Edits to a nanobody against an archaeal winged helix-turn-helix regulator

The target is a winged helix-turn-helix transcriptional regulator from a Candidatus Lokiarchaeota archaeon, and the sequence used may be one domain of the protein. The site is almost entirely helical, with leucines and isoleucines lying among charged and polar side chains.

Target sequence: MSKQIDWDTYSKLISSKYRLDIFLILSKNSLSPKQISLKTKISISHVSRTLKELEELNLVKCLTSEKIKKGKIFAISDESSIYLEEITRNLINKD

Starting nanobody (VHH), 122 residues: QVQLQESGGGSVQPGGSLTLSCAASGYTDGLFAMGWFRQAPGKENEGVAAINLDSGSTTYADSVKGRFTISRDNAKDTVYLRMNSLKPEDTAIYYCASLAIRGSGGRSGIYWGQGTQVTVSS

Predicted starting complex, target first:
Amino acid sequence: MSKQIDWDTYSKLISSKYRLDIFLILSKNSLSPKQISLKTKISISHVSRTLKELEELNLVKCLTSEKIKKGKIFAISDESSIYLEEITRNLINKD
Amino acid sequence: QVQLQESGGGSVQPGGSLTLSCAASGYTDGLFAMGWFRQAPGKENEGVAAINLDSGSTTYADSVKGRFTISRDNAKDTVYLRMNSLKPEDTAIYYCASLAIRGSGGRSGIYWGQGTQVTVSS
């Protein structure tokens, strides 16, 4: 059941270059917002906003303790594996 | 700058086998997925197979399912397309493609190789 794609979520993921870029870079490594900003060249404020969007979609999760205000570390969520597979499938279908 | 180097193309008779390979280099933050496309004379480009480089999950076009196998090396920067039971309809230029994380433009993107010819005829 948790293995079904929510197509609304998928559409939101791929329709934003910020959401897609940040999602893909986190698929390789858990990273802080500062690290994401440096790697993507997206401003720290946009990174923070995009991470919030991705968390609301259950595509990323924060790995650090709730008590840690600075230096949070993010990763893709366990539920994200089906979205990664769909992105892979669409590699051979798309532009 | 991401570069893809294909090899393994050639001529075979119907029913024959070939294995294509594609090595990626020049990526900065990694590769997410790689795949193969082909373009036959007078036809549009079509996807053939793709693999998620981390999970190993694969996807195939219906026209090649059961005959072609995509796989990856241990370093996860080279993929192979083993093509069995080849038919004249498989004649095409085969292109490798990759979804790289942070290519030369600083953003995720799809990168293409130069292509390798596969010819299936008697």

Residues are numbered sequentially along each chain, not by an antibody scheme. All structures and binding outcomes described here are computed, and none has been measured.

In the starting design, CDR1 meets the target's L24, K28 and T88, while CDR2 reaches K28, E85, T88, R89 and I92. CDR3 lies along the target's K17, D21, L24, I25 and L91, and the nanobody's framework residue F37 rests on L91 and I92. Each mutant is made from the running best and compared with it. Edited positions always belong to the nanobody.

S98N changes a CDR3 serine that has no consistent contact with the target. The mutant is predicted to bind worse, and the starting design stays in place. No reliable bound arrangement emerges, and the contacts do not explain why.

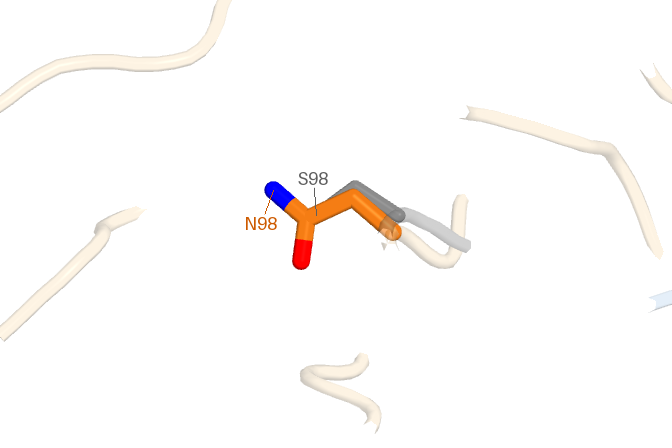
S98N, with no target residue near enough to draw; close-ups show the old side chain in gray, the new one in orange and target residues in blue. In every panel, a dashed line is a polar contact in that particular model; some don't hold up in repeat predictions, and the text doesn't count them.

S55L replaces a CDR2 serine that hydrogen-bonds to the target's E85. Predicted binding is far better, and this mutant becomes the running best. The leucine gives up the hydrogen bond and settles against the target's S81 and L84. Covering nonpolar surface is probably worth more here than a polar bond for which water can compete.

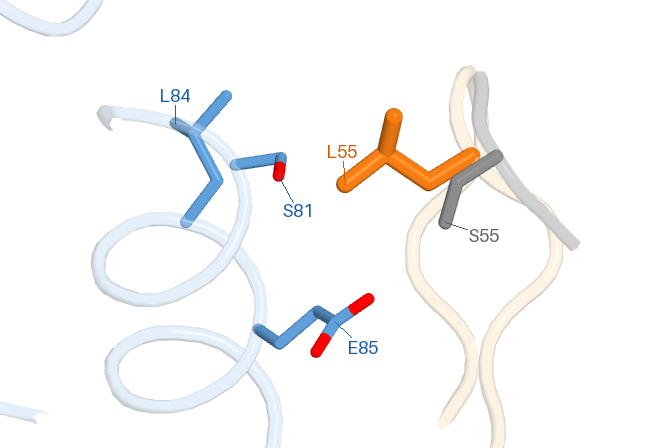
S55L with the target's S81, L84 and E85.

A50Y enlarges a CDR2 alanine that sits against the target's L91 and I92. The mutant is predicted to bind far worse and is set aside. It cannot be placed on the target with confidence, which suggests that a space snug around a methyl group has no room for an aromatic ring.

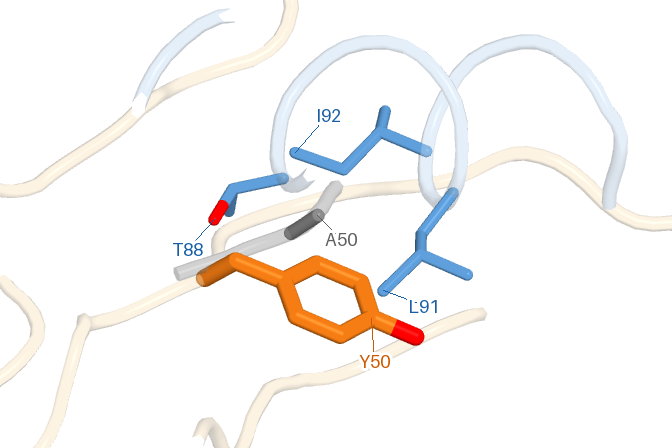
A50Y with the target's T88, L91 and I92.

G109S adds a side chain to a CDR3 glycine that makes no lasting target contact. This mutant is predicted to bind better and becomes the running best, carrying S55L with it. The serine makes no lasting contact either, and elsewhere the nanobody's D29 stops packing against the target's K39. The contacts do not account for the gain, though serine may make the loop less flexible.

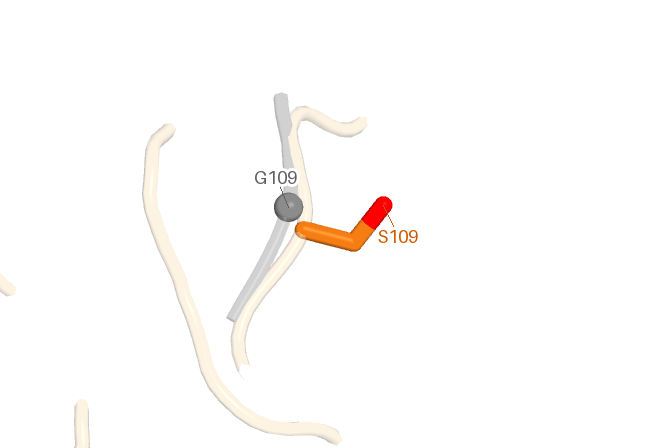
G109S, with no target residue close enough to be shown.

L55N+R107S alters the leucine lying on the target's S81 and L84 and a CDR3 arginine lying against its K17. The pair is predicted to bind far worse and is dropped. No dependable model of the complex results. A polar amide would be a poor substitute for leucine beside L84, and serine has less reach than arginine, but the two effects cannot be separated.

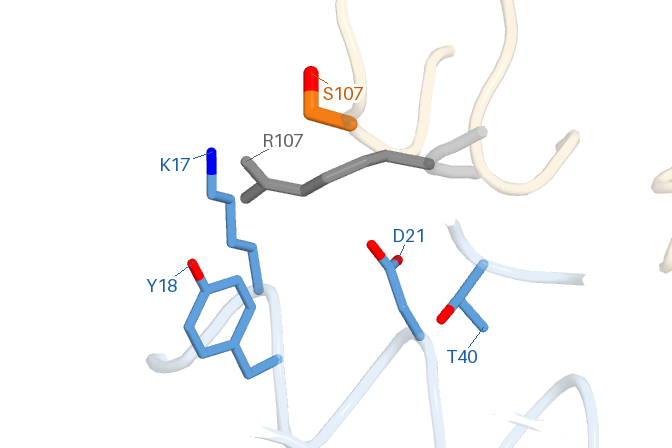
The R107S edit with the target's K17, Y18, D21 and T40.

L55D+G106S changes the same leucine along with a CDR3 glycine whose backbone hydrogen-bonds to that of the target's K39. Predicted binding is far worse, so neither edit is kept. The binding geometry becomes uncertain. Aspartate would bring negative charge close to the target's E85, and serine might disfavor the backbone shape that glycine allows. Either could be responsible.

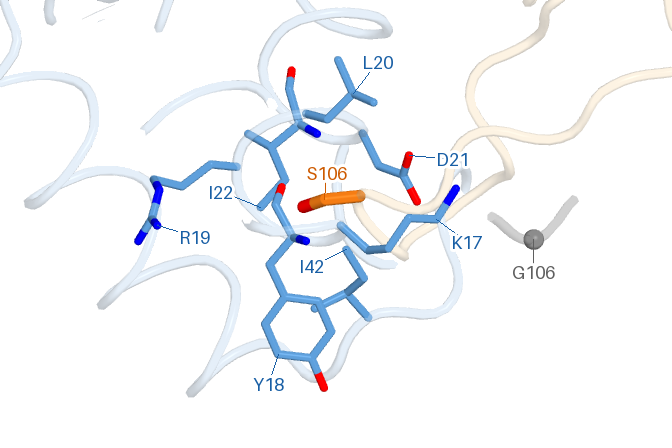
G106S, laid onto the earlier design's pose, with the target's K17 through I22 and I42.

D54Y replaces a CDR2 aspartate that lies against the target's K28 and forms a salt bridge with it. The mutant is predicted to bind far worse and is discarded. It finds no convincing position on the target. Tyrosine could lie along a lysine side chain, but it cannot pair with the charge, and that pairing probably matters here.

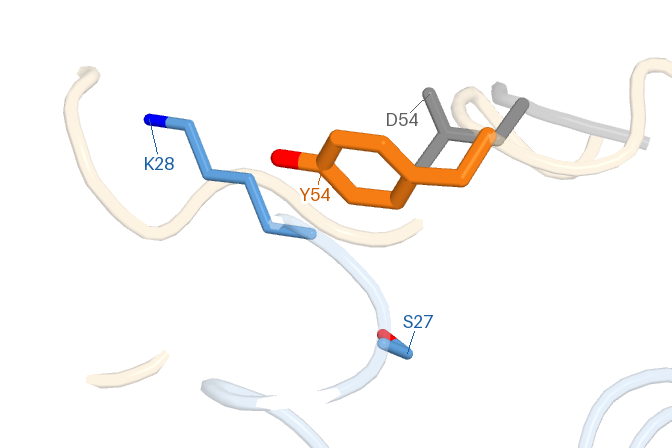
D54Y with the target's S27 and K28.

G35T puts a branched side chain on a CDR1 glycine that only grazes the target's L91. Binding is predicted to be far worse, and the glycine stays. The mutant has no well-defined bound position. The light contact may reflect a tight space, in which threonine would crowd L91 or the nanobody's own neighboring residues.

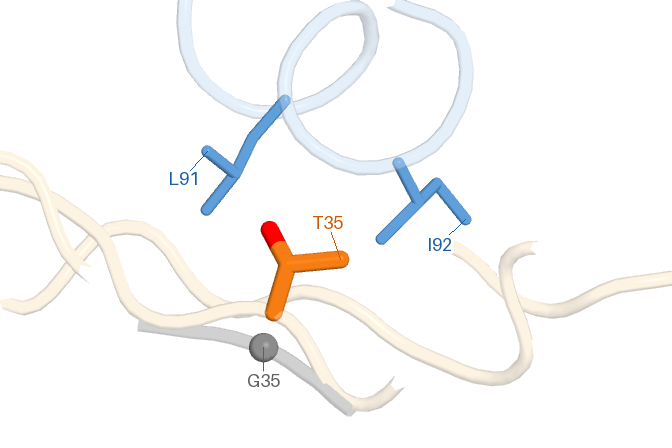
G35T, superposed on the earlier design's pose, with the target's L91 and I92.

A33W exchanges a CDR1 alanine, in light contact with the target's T88 and L91, for tryptophan. This mutant is predicted to bind far worse and is not retained. The tryptophan does pack against L91, but the surrounding interface rearranges. The nanobody's F32 leaves the target's K28 and gains L84 and I87, and its Y60 gains a backbone hydrogen bond to the target's N93. Meanwhile the nanobody's F37 loses I92 and its L99 loses L24. The large ring appears to win its contact by displacing a better overall fit.

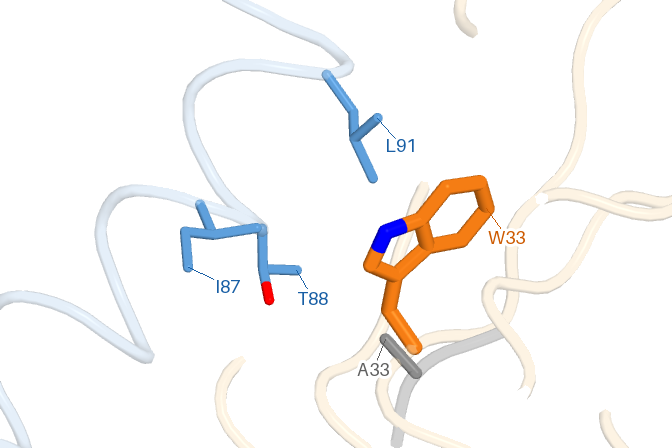
A33W with the target's I87, T88 and L91.

A33L+L99V changes that alanine together with a CDR3 leucine resting on the target's L24. The prediction is far worse binding, and the running best is unchanged. No trustworthy placement is found. Crowding at position 33 would agree with the tryptophan result, but the shorter valine could also fail to reach L24, so the cause remains open.

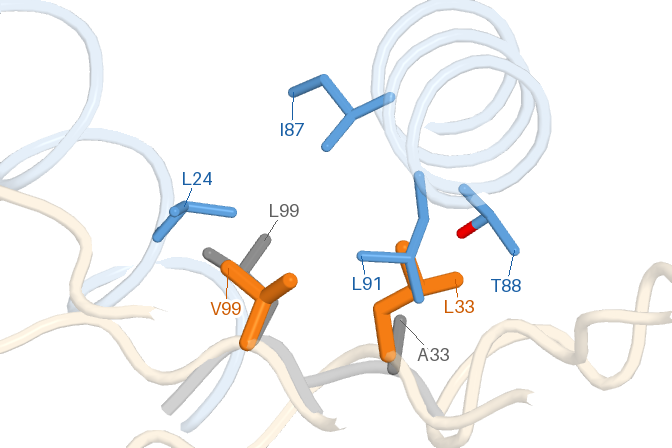
A33L+L99V, laid onto the earlier design's pose, with the target's L24, I87, T88 and L91.

F32G removes a CDR1 ring that spans the target's L24, I25 and K28. The mutant is predicted to bind far worse, and phenylalanine is retained. Without the ring, the complex cannot be modelled confidently. Glycine presumably leaves this nonpolar patch uncovered and loosens the loop as well.

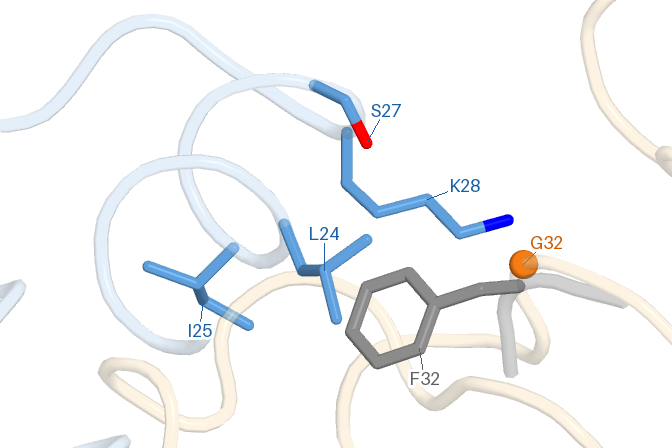
F32G, superposed on the earlier design's pose, with the target's L24, I25, S27 and K28.

G30S edits a CDR1 glycine that just brushes the target's I25. Predicted binding is far worse, and the edit is dropped. The serine lightly touches the target's K28 instead, and the nanobody's D29 loses its salt bridge to the target's K39. Glycine may permit a turn that holds the neighboring aspartate in position.

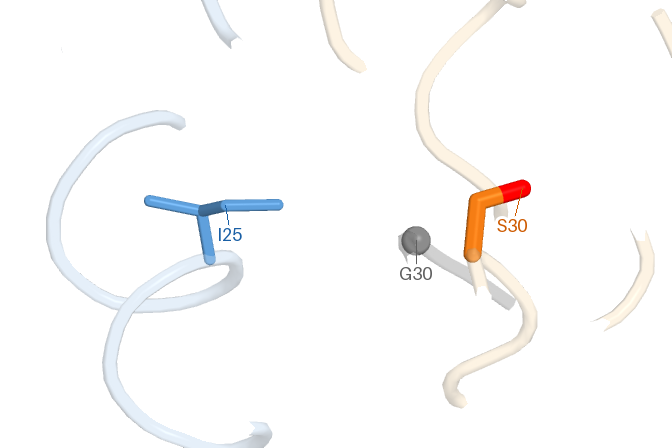
G30S with the target's I25.

N52Q lengthens a CDR2 asparagine that both hydrogen-bonds to the target's T88 and packs against it. The mutant is predicted to bind far worse and is left behind. Its placement on the target is unreliable. Since the amide is preserved, the likely difficulty is the extra methylene in a closely fitted space.

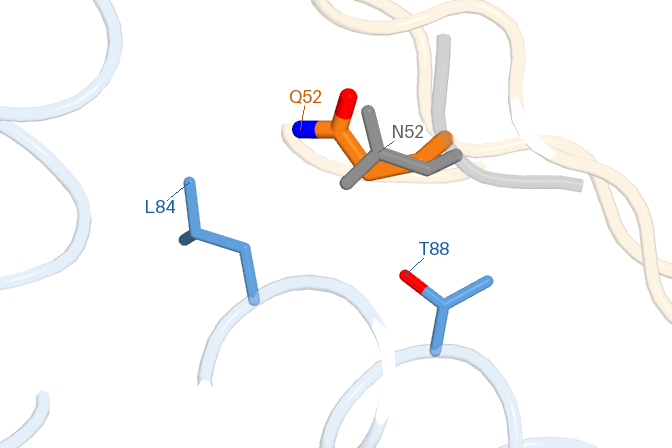
N52Q with the target's L84 and T88.

I51M+R107Q changes a CDR2 isoleucine in marginal contact with the target's T88 and the arginine lying against its K17. The pair is predicted to bind better, and both edits join the running best. Methionine touches T88 just as lightly and glutamine still packs against K17, while the nanobody's N52 loses its hydrogen bond to T88. Removing a positive charge beside a lysine while keeping a fairly long side chain is a plausible benefit, but neither edit is tested alone.

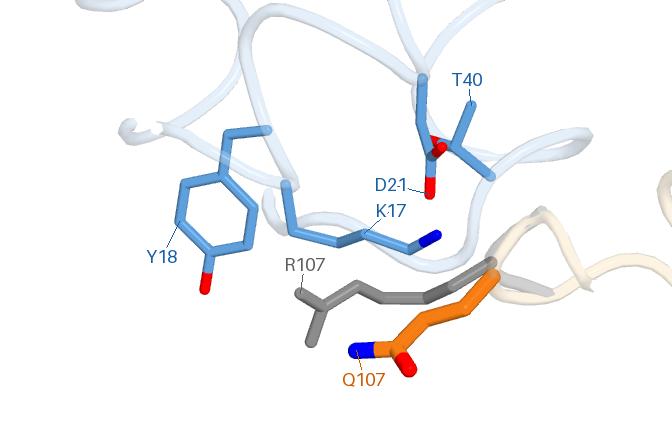
The R107Q edit with the target's K17, Y18, D21 and T40.

M51I+L55S restores two starting residues, replacing the methionine near the target's T88 and the leucine on its S81 and L84. This mutant is predicted to bind far worse, so methionine and leucine remain. Isoleucine again grazes T88, but serine makes no consistent contact. The nanobody's S57 loses the target's E85 and its L99 loses L24, while its I101 gains D21 and its G106 shifts its backbone bond from K39 to T40. Loss of the leucine is the likelier cause, given the earlier effect of S55L alone.

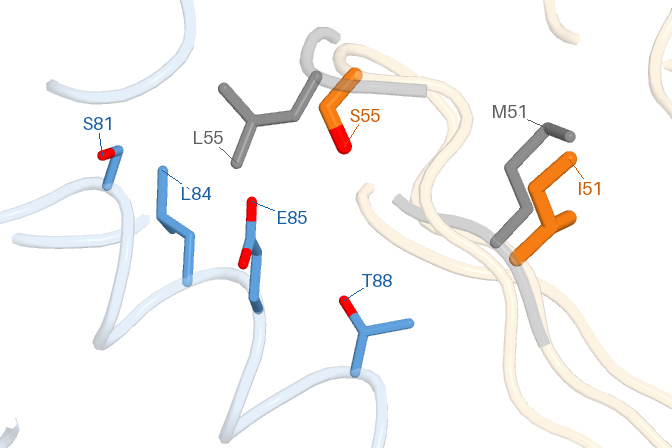
M51I+L55S with the target's S81, L84, E85 and T88.

L55D, now on its own, replaces the leucine that covers the target's S81 and L84. Binding is predicted to be far worse, and the edit is not adopted. No credible bound arrangement remains. Aspartate is thus unfavorable even without G106S, probably because it puts a charge against nonpolar L84 and near the like charge of E85.

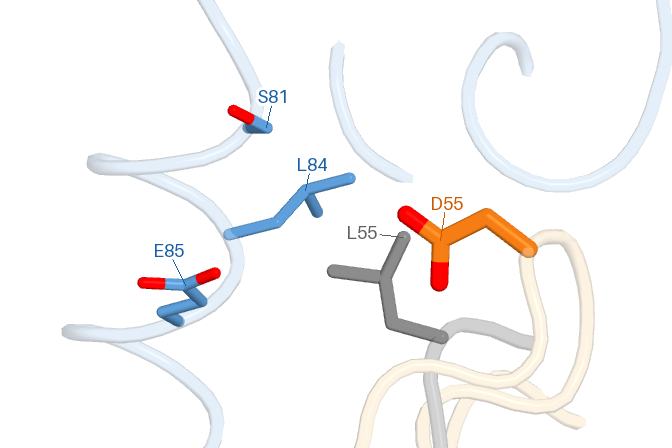
L55D with the target's S81, L84 and E85.

S108P replaces a CDR3 serine that hydrogen-bonds to the target's K17 and D21 through both backbone and side chain. The mutant is predicted to bind far worse, and serine is kept. The complex is no longer modelled with confidence. Proline has neither a hydroxyl nor a backbone NH and also constrains the loop, so it probably dismantles this polar network.

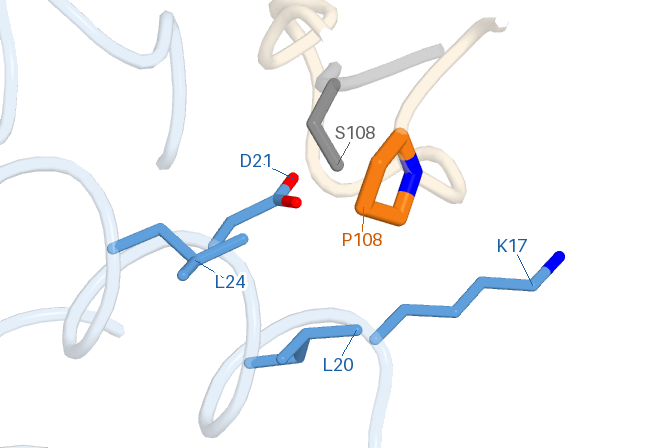
S108P with the target's K17, L20, D21 and L24.

L55F+G106L enlarges both the leucine on the target's S81 and L84 and the glycine bonded to the backbone of its K39. Predicted binding is far worse, and both edits are discarded. The mutant has no settled position on the target. Phenylalanine may be too bulky despite being nonpolar, or leucine may distort CDR3, and this pair cannot distinguish the two.

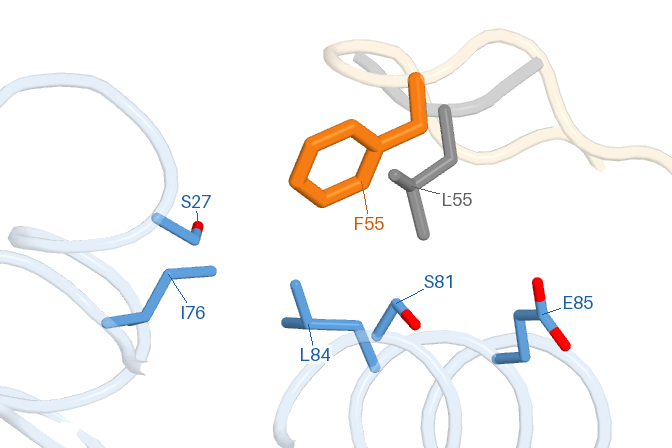
The L55F edit with the target's S27, I76, S81, L84 and E85.

The best design overall is I51M+S55L+R107Q+G109S. It is predicted to bind far better than the starting nanobody, and its interface is modelled with confidence.

Final sequence: QVQLQESGGGSVQPGGSLTLSCAASGYTDGLFAMGWFRQAPGKENEGVAAMNLDLGSTTYADSVKGRFTISRDNAKDTVYLRMNSLKPEDTAIYYCASLAIRGSGGQSSIYWGQGTQVTVSS

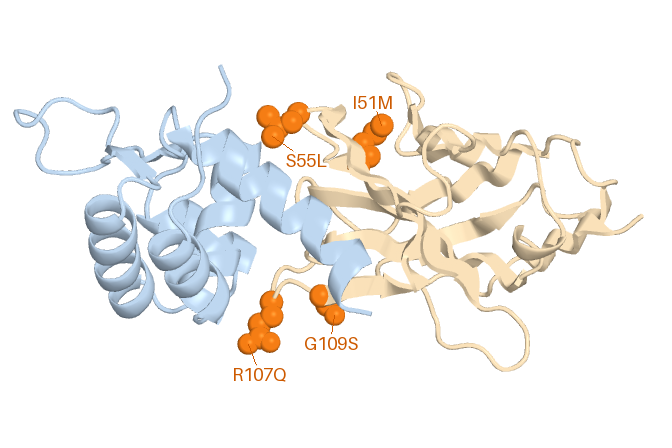
The final complex, with the target in pale blue, the nanobody in pale orange and the side chains that differ from the start as orange spheres.

Against this target, the predictions favor well-fitted nonpolar side chains over the helices. The clearest cases are leucine at nanobody position 55, on the target's S81 and L84, and phenylalanine at 32, across L24, I25 and K28. The nanobody's L99, F37 and I110 extend that coverage to the target's L24, I92 and L91, respectively, although none is edited alone.

Around this core, the predictions favor complementary polar groups: aspartate at 54 for the target's K28, a compact asparagine at 52 against T88, and serine at 108 for K17 and D21. The final model also pairs the nanobody's D29 and the backbone of its G106 with the target's K39. Glutamine at 107 beside K17 is favored only as a pair with methionine at 51, and serine at 109 is favored without any steady contact.

The predictions argue against added bulk at positions 33, 35 and 50, which face the target's L91, and against replacing the glycine at 30 with serine or the serine at 98 with asparagine. They also disfavor a small polar or acidic residue at 55, loss of the ring at 32 or the charge at 54, and proline at 108.